User: A tryptophan sits beside a proline in a loop of my target, an MmcQ/YjbR family DNA-binding protein from Alphaproteobacteria. What does a nanobody need to fit this site?

Target sequence: MIRATVNAICKSMPSAELTDPWGGGHDTWKIGGKMFASIGSMGGGVAVKCATVQDALHLEDMFGWPRAPYFHRSWVFVPLDTDEAELRHRIEISLAIIRASLTAKLRGTLESNPPQ

Starting nanobody: QVQLVESGGGLVQPGGSLRLSCAASGFSPGEFGRYLMGWFRQAPGQGLEAVAAIGGDGGTTYYADSVKGRFTISRDNSKNTLYLQMNSLRAEDTAVYYCAALDAFFPHDLNEVEYWGQGTLVTVSS

Here is the predicted structure of the unmutated complex.
Amino acid sequence: MIRATVNAICKSMPSAELTDPWGGGHDTWKIGGKMFASIGSMGGGVAVKCATVQDALHLEDMFGWPRAPYFHRSWVFVPLDTDEAELRHRIEISLAIIRASLTAKLRGTLESNPPQ
Amino acid sequence: QVQLVESGGGLVQPGGSLRLSCAASGFSPGEFGRYLMGWFRQAPGQGLEAVAAIGGDGGTTYYADSVKGRFTISRDNSKNTLYLQMNSLRAEDTAVYYCAALDAFFPHDLNEVEYWGQGTLVTVSS
Repeated sequence: MIRATVNAICKSMPSAELTDPWGGGHDTWKIGGKMFASIGSMGGGVAVKCATVQDALHLEDMFGWPRAPYFHRSWVFVPLDTDEAELRHRIEISLAIIRASLTAKLRGTLESNPPQ
Repeated sequence: QVQLVESGGGLVQPGGSLRLSCAASGFSPGEFGRYLMGWFRQAPGQGLEAVAAIGGDGGTTYYADSVKGRFTISRDNSKNTLYLQMNSLRAEDTAVYYCAALDAFFPHDLNEVEYWGQGTLVTVSS
């Protein structure tokens, strides 16, 4: 039920793609080939990216949301019993961060051979 | 800016050992320890395979089944260096080994690698 709510939020995002990179039971949502949200097989929470490591640490301190194992320190694990508006907000922040990183990566590739 | 440079590859006989190192440069102070680090390999004619990964604090590790008990991943965040100790080497371990800095680790999906090294060749042959 709550897992389905998070998946509906992610599915509504433009160009979002569902994948299962662990080979079973995971819902990993990507934009442009990069992940912005991931629900593990146990379904206890969703891993999402924060703007900074300090933001992730603040959320951990404020709400007890743990670090996501197997992720950079800027990711946090948001429990699925978290309010839906807060879940949406955190997923939207993560998507915005990941989308911006795609633009920078693409811009870097193009600038290897910039037109004069 | 960020560069990962592998070393320690070479030719070794079956049953032998090698220790790979990966020196990271271009990270801000403390930044290296925020990344998961991993070793990946590509044998001739094969795709990339995840070999081992280690969390930023050294606590969380992953090993491919093919290397469990033989390979040990470690890191020294004070030197911005990642290591792979490879013991009991076999011919099927022959590959180019790549160091990687990861935003997230997925055993079956390599798209979350942020920085790649250039690779070091390991050849296991009599």

Expert: That is the target's Trp22, which the binder covers with CDR3. All three CDRs also meet the target loop running from Tyr70 to Arg73. Every structure and binding effect here is predicted, and none is measured. Numbering is sequential along each chain, with no antibody scheme. Each swap is made in the binder, on the best design so far, called the reference.

User: What does Ala104→Met do? This CDR3 alanine rests against the target's Phe71.

Expert: The design is a poorer predicted binder. It has no reliable pose, so its contacts are unknown, but methionine may be too long for the space beside that ring.

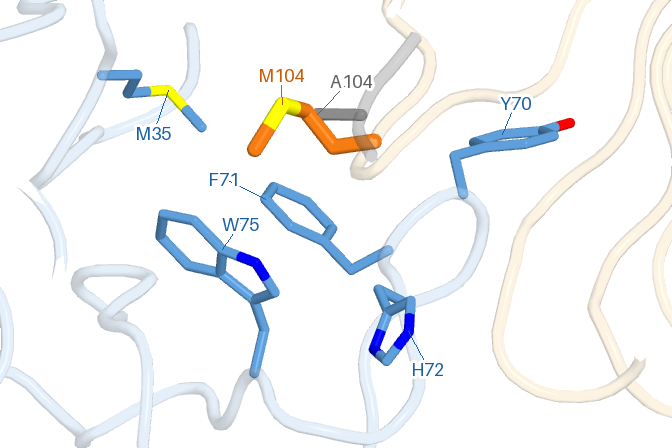
Ala104→Met, with the old side chain in gray, the new one in orange, and target residues including Met35 and Phe71 in blue. The close-ups each come from a single predicted structure, whose polar contacts are dashed; the description keeps to bonds found in a majority of the models.

User: Glu112 in CDR3 touches the target's Met35 and hydrogen-bonds to its backbone. What about Glu112→Tyr?

Expert: The predicted effect is negative. The binder cannot be placed with confidence, so it is only a guess that the bulky ring fits badly here.

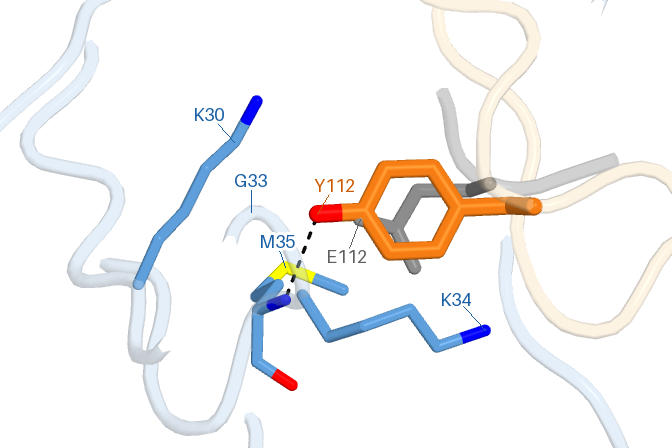
Glu112→Tyr beside target Lys30, Gly33, Lys34 and Met35.

User: And Glu112→Val, at the same contact with target Met35?

Expert: Predicted affinity is about the same, and the reference keeps glutamate. Valine makes no lasting contact with the target. That suggests the hydrogen bond is dispensable, and that tyrosine's cost has more to do with its size.

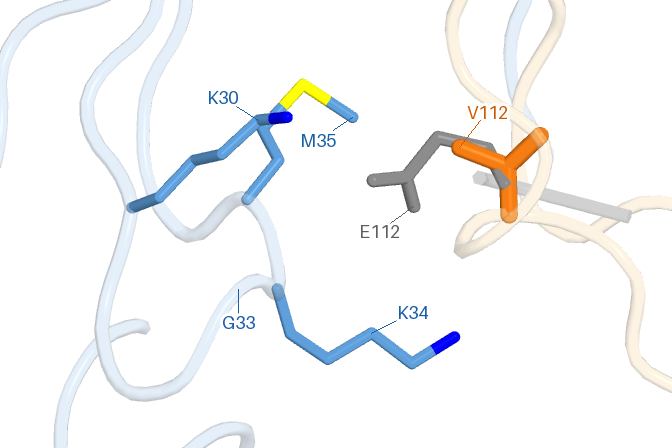
Glu112→Val with target Lys34 and Met35.

User: Asp57 in CDR2 only grazes the target's Arg73. How does Asp57→Gln fare?

Expert: It is expected to hurt badly, and no dependable pose emerges. So faint a contact does not explain the loss, though a negative charge may be useful near the target's arginines.

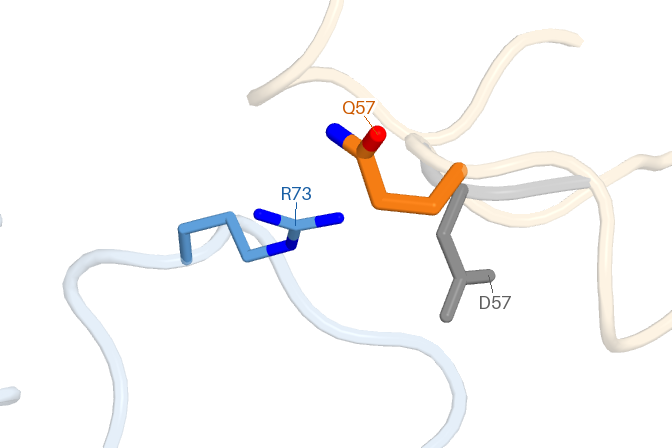
Asp57→Gln near target Arg73, with the variant laid onto the reference's pose.

User: Arg34 in CDR1 lies against target Val53, His72 and Arg73, and its backbone hydrogen-bonds to that of Arg73. What happens with Arg34→Tyr?

Expert: This is a far better predicted binder, and it becomes the reference. Tyrosine keeps the same partners and the backbone bond, while binder Trp116 gains contact with target Asn113. A flat ring probably fits this patch better than a flexible chain, and the swap also removes a positive charge from beside the target's Arg73.

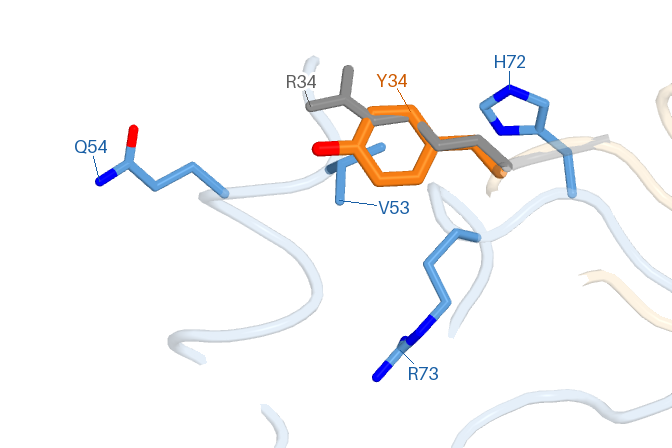
Arg34→Tyr among target Val53, Gln54, His72 and Arg73.

User: What does Tyr34→Leu do on that patch of target Val53, His72 and Arg73?

Expert: Predicted affinity is lower, so tyrosine stays. Leucine retains those neighbours and the backbone bond, and binder His108 even gains a backbone hydrogen bond with target Pro21. The contacts do not account for the drop; perhaps a branched side chain covers the patch less fully than a ring.

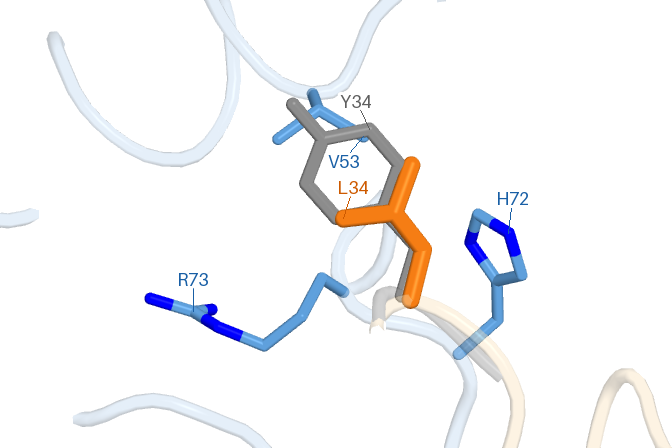
Tyr34→Leu with target Val53, His72 and Arg73.

User: The binder's neighbouring Tyr35 leans on target His72. What about Tyr35→Phe?

Expert: The predicted effect is neutral, and the reference stands. Phenylalanine still meets His72, and a salt bridge appears between binder Glu114 and target Lys34. The tyrosine hydroxyl seems to contribute little.

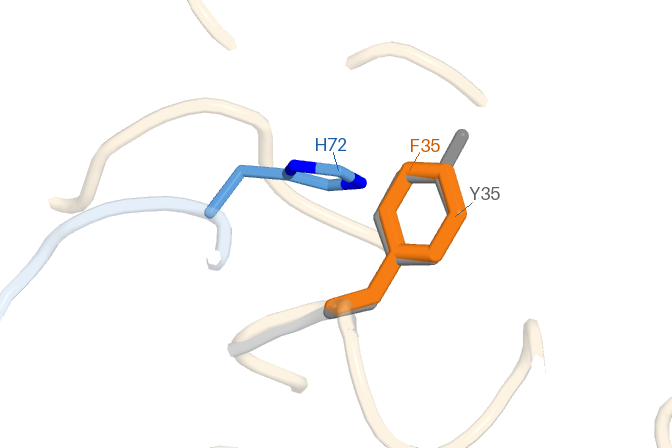
Tyr35→Phe next to target His72.

User: And Tyr35→Arg, replacing the same ring against target His72?

Expert: The modelled interface deteriorates sharply. Arginine also reaches His72, but binder Trp116 loses contact with target Asn113. Since phenylalanine is tolerated, this position probably needs an uncharged aromatic ring, and merely touching the histidine is not enough.

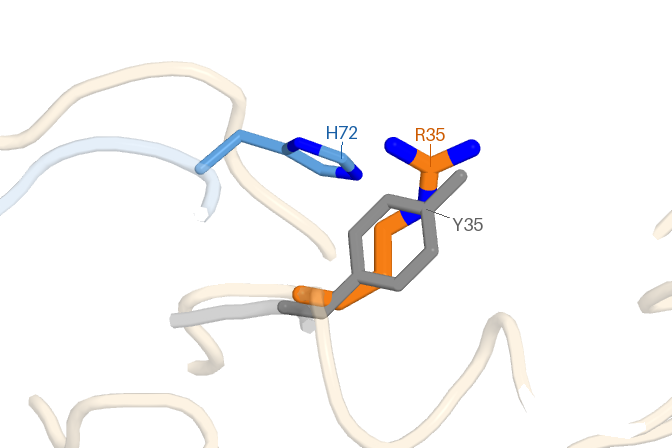
Tyr35→Arg next to target His72.

User: Glu114 in CDR3 has only a marginal contact with target Lys34. How does Glu114→Trp compare?

Expert: It is expected to hurt. Tryptophan merely brushes target Lys49, His72 and Thr109, and binder Glu112 loses its hydrogen bond to target Met35. The large ring may disturb the loop without finding a snug place of its own.

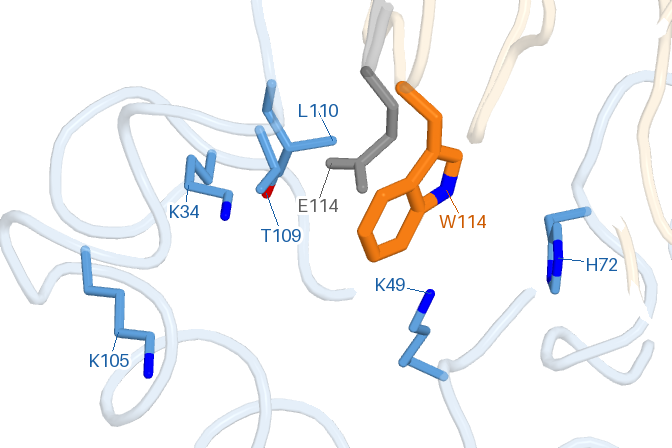
Glu114→Trp amid target Lys34, Lys49, His72 and Thr109.

User: Asp109 in CDR3 forms a salt bridge with target Lys30. What follows from Asp109→Lys?

Expert: The result is a poorer predicted binder. The new lysine lies against target Pro21 with no salt bridge, and binder Thr61 loses its backbone hydrogen bond to target Tyr70. Reversing the charge likely turns attraction to Lys30 into repulsion.

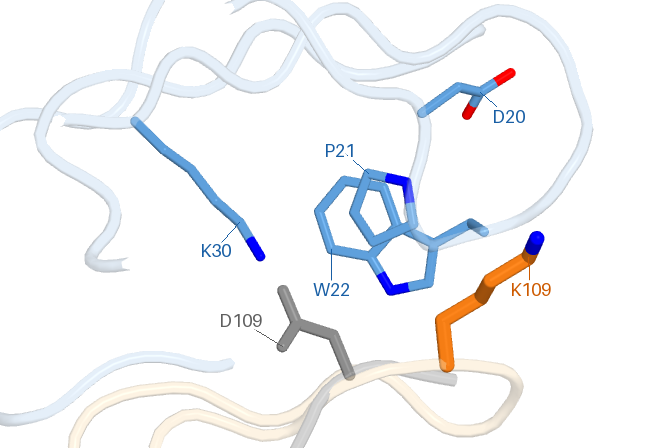
Asp109→Lys with target Asp20, Pro21, Trp22 and Lys30.

User: Leu36 in CDR1 sits against target Tyr70. What does Leu36→Pro give?

Expert: The modelled interface improves, and the new reference carries both Tyr34 and Pro36. Proline touches target Tyr70, Phe71 and His72, while binder Tyr62 gains contact with Tyr70. The compact proline ring may let CDR1 settle closer to this target loop, and its restricted backbone may help hold that shape.

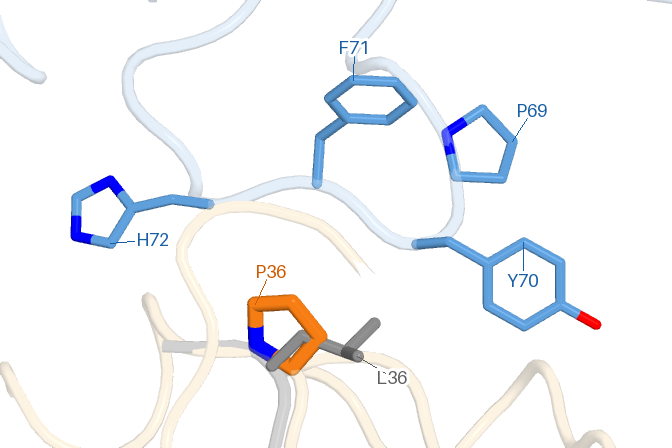
Leu36→Pro along target Pro69, Tyr70, Phe71 and His72.

User: His108 in CDR3 contacts target Pro21 and Trp22, with a backbone hydrogen bond to Pro21. What about His108→Asp?

Expert: Predicted affinity is essentially unchanged, so histidine stays. Aspartate only skims those residues. Binder Asn111 and Glu112 lose their polar links to target Lys34, while binder Thr60 picks up target Pro69. Either the lost contacts are worth little or the gain offsets them.

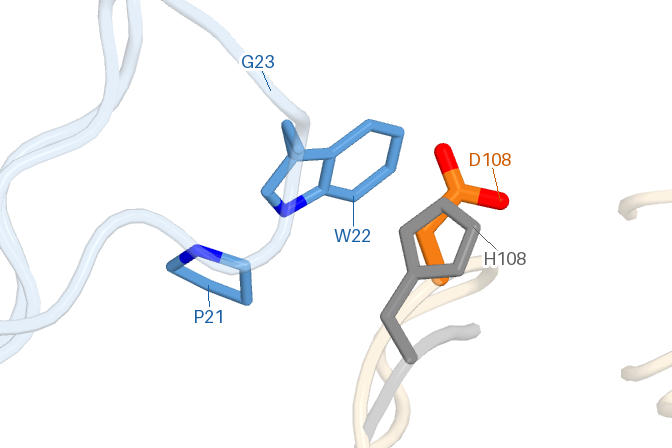
His108→Asp beside target Pro21, Trp22 and Gly23.

User: Phe106 in CDR3 touches target Pro21, Trp22, Thr28 and Met35. How does Phe106→Ala fare?

Expert: The predicted effect is positive, and Ala106 joins the reference. Alanine keeps only Pro21 and Trp22, but binder Ala104 now reaches target Met35, and binder Thr60 meets target Pro69. The links from binder Asn111 and Glu112 to target Lys34 disappear here too. The phenyl ring may crowd this spot, so that trimming it lets neighbouring residues sit closer.

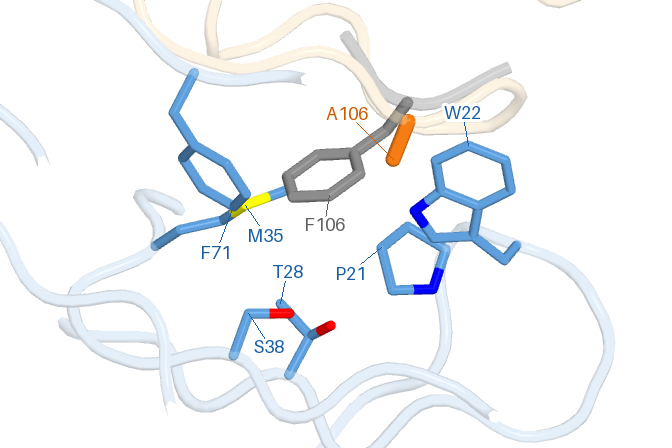
Phe106→Ala among target Pro21, Trp22, Thr28 and Met35.

User: In this reference, binder Asp109 touches target Pro21 and Met35 as well as pairing with Lys30. What does Asp109→Ile do?

Expert: Predicted affinity is far lower. Isoleucine lies against the same residues but cannot form a salt bridge. Together with the lysine design, this suggests that the negative charge matters here and that hydrophobic contact cannot replace it.

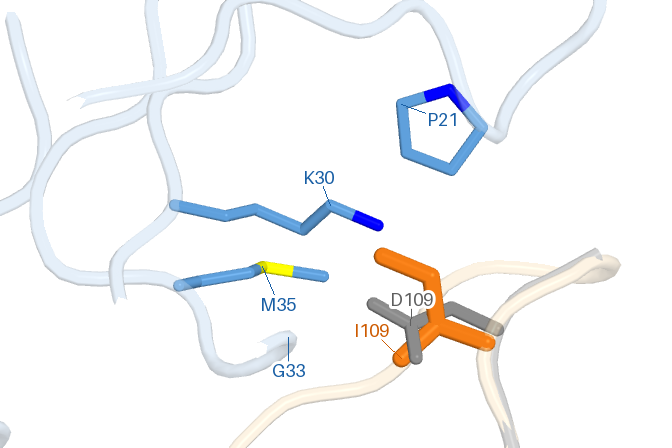
Asp109→Ile with target Pro21, Lys30 and Met35.

User: Thr61 in CDR2 makes a backbone hydrogen bond to target Tyr70. What about Thr61→Ser?

Expert: It is expected to make little difference, and the reference keeps threonine. Serine preserves the bond, and binder Tyr62 adds its own to Tyr70. Binder Pro36, Thr60 and Asp109 lose touch with target His72, Pro69 and Pro21, respectively. A bond made by the backbone probably has little need of threonine's methyl group.

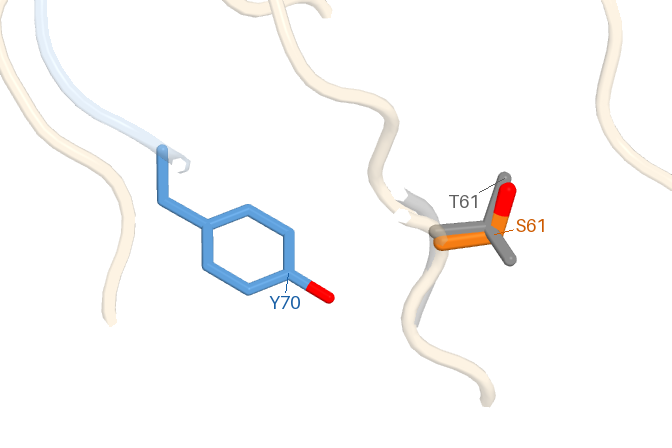
Thr61→Ser beside target Tyr70.

User: Which design is best overall?

Expert: The one carrying Arg34→Tyr + Leu36→Pro + Phe106→Ala. It is a far better predicted binder than the start, and its interface is modelled with confidence.

Its sequence: QVQLVESGGGLVQPGGSLRLSCAASGFSPGEFGYYPMGWFRQAPGQGLEAVAAIGGDGGTTYYADSVKGRFTISRDNSKNTLYLQMNSLRAEDTAVYYCAALDAFAPHDLNEVEYWGQGTLVTVSS

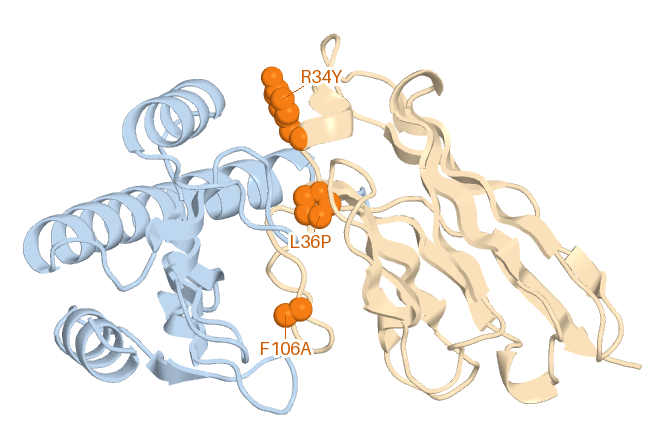
The whole final complex, with the target in pale blue, the binder in pale orange and the side chains that differ from the start as orange spheres.

User: So what does this target want from a binder?

Expert: In CDR1, the predictions favor rings against the target's Tyr70 to Arg73 loop: tyrosine at binder position 34, tyrosine or phenylalanine at 35, and proline at 36. In CDR3 they favor small side chains, with alanine at 104 against target Met35 and Phe71, and at 106 against target Pro21 and Trp22.

They also favor acids facing the target's basic residues. In the best design, binder Asp109 pairs with target Lys30 and binder Asp57 with target Arg67. Binder Asp103 pairs with target Lys49, and binder Phe105 meets target Trp22 and Tyr70, though no swap tests either position.

Binder positions 61, 108 and 112 look more forgiving, accepting serine, aspartate and valine, respectively, without predicted gain. The changes to avoid, by these predictions, are removing the negative charge at 57 or 109, placing arginine at 34 or 35, and adding bulk at 104, 106, 112 or 114.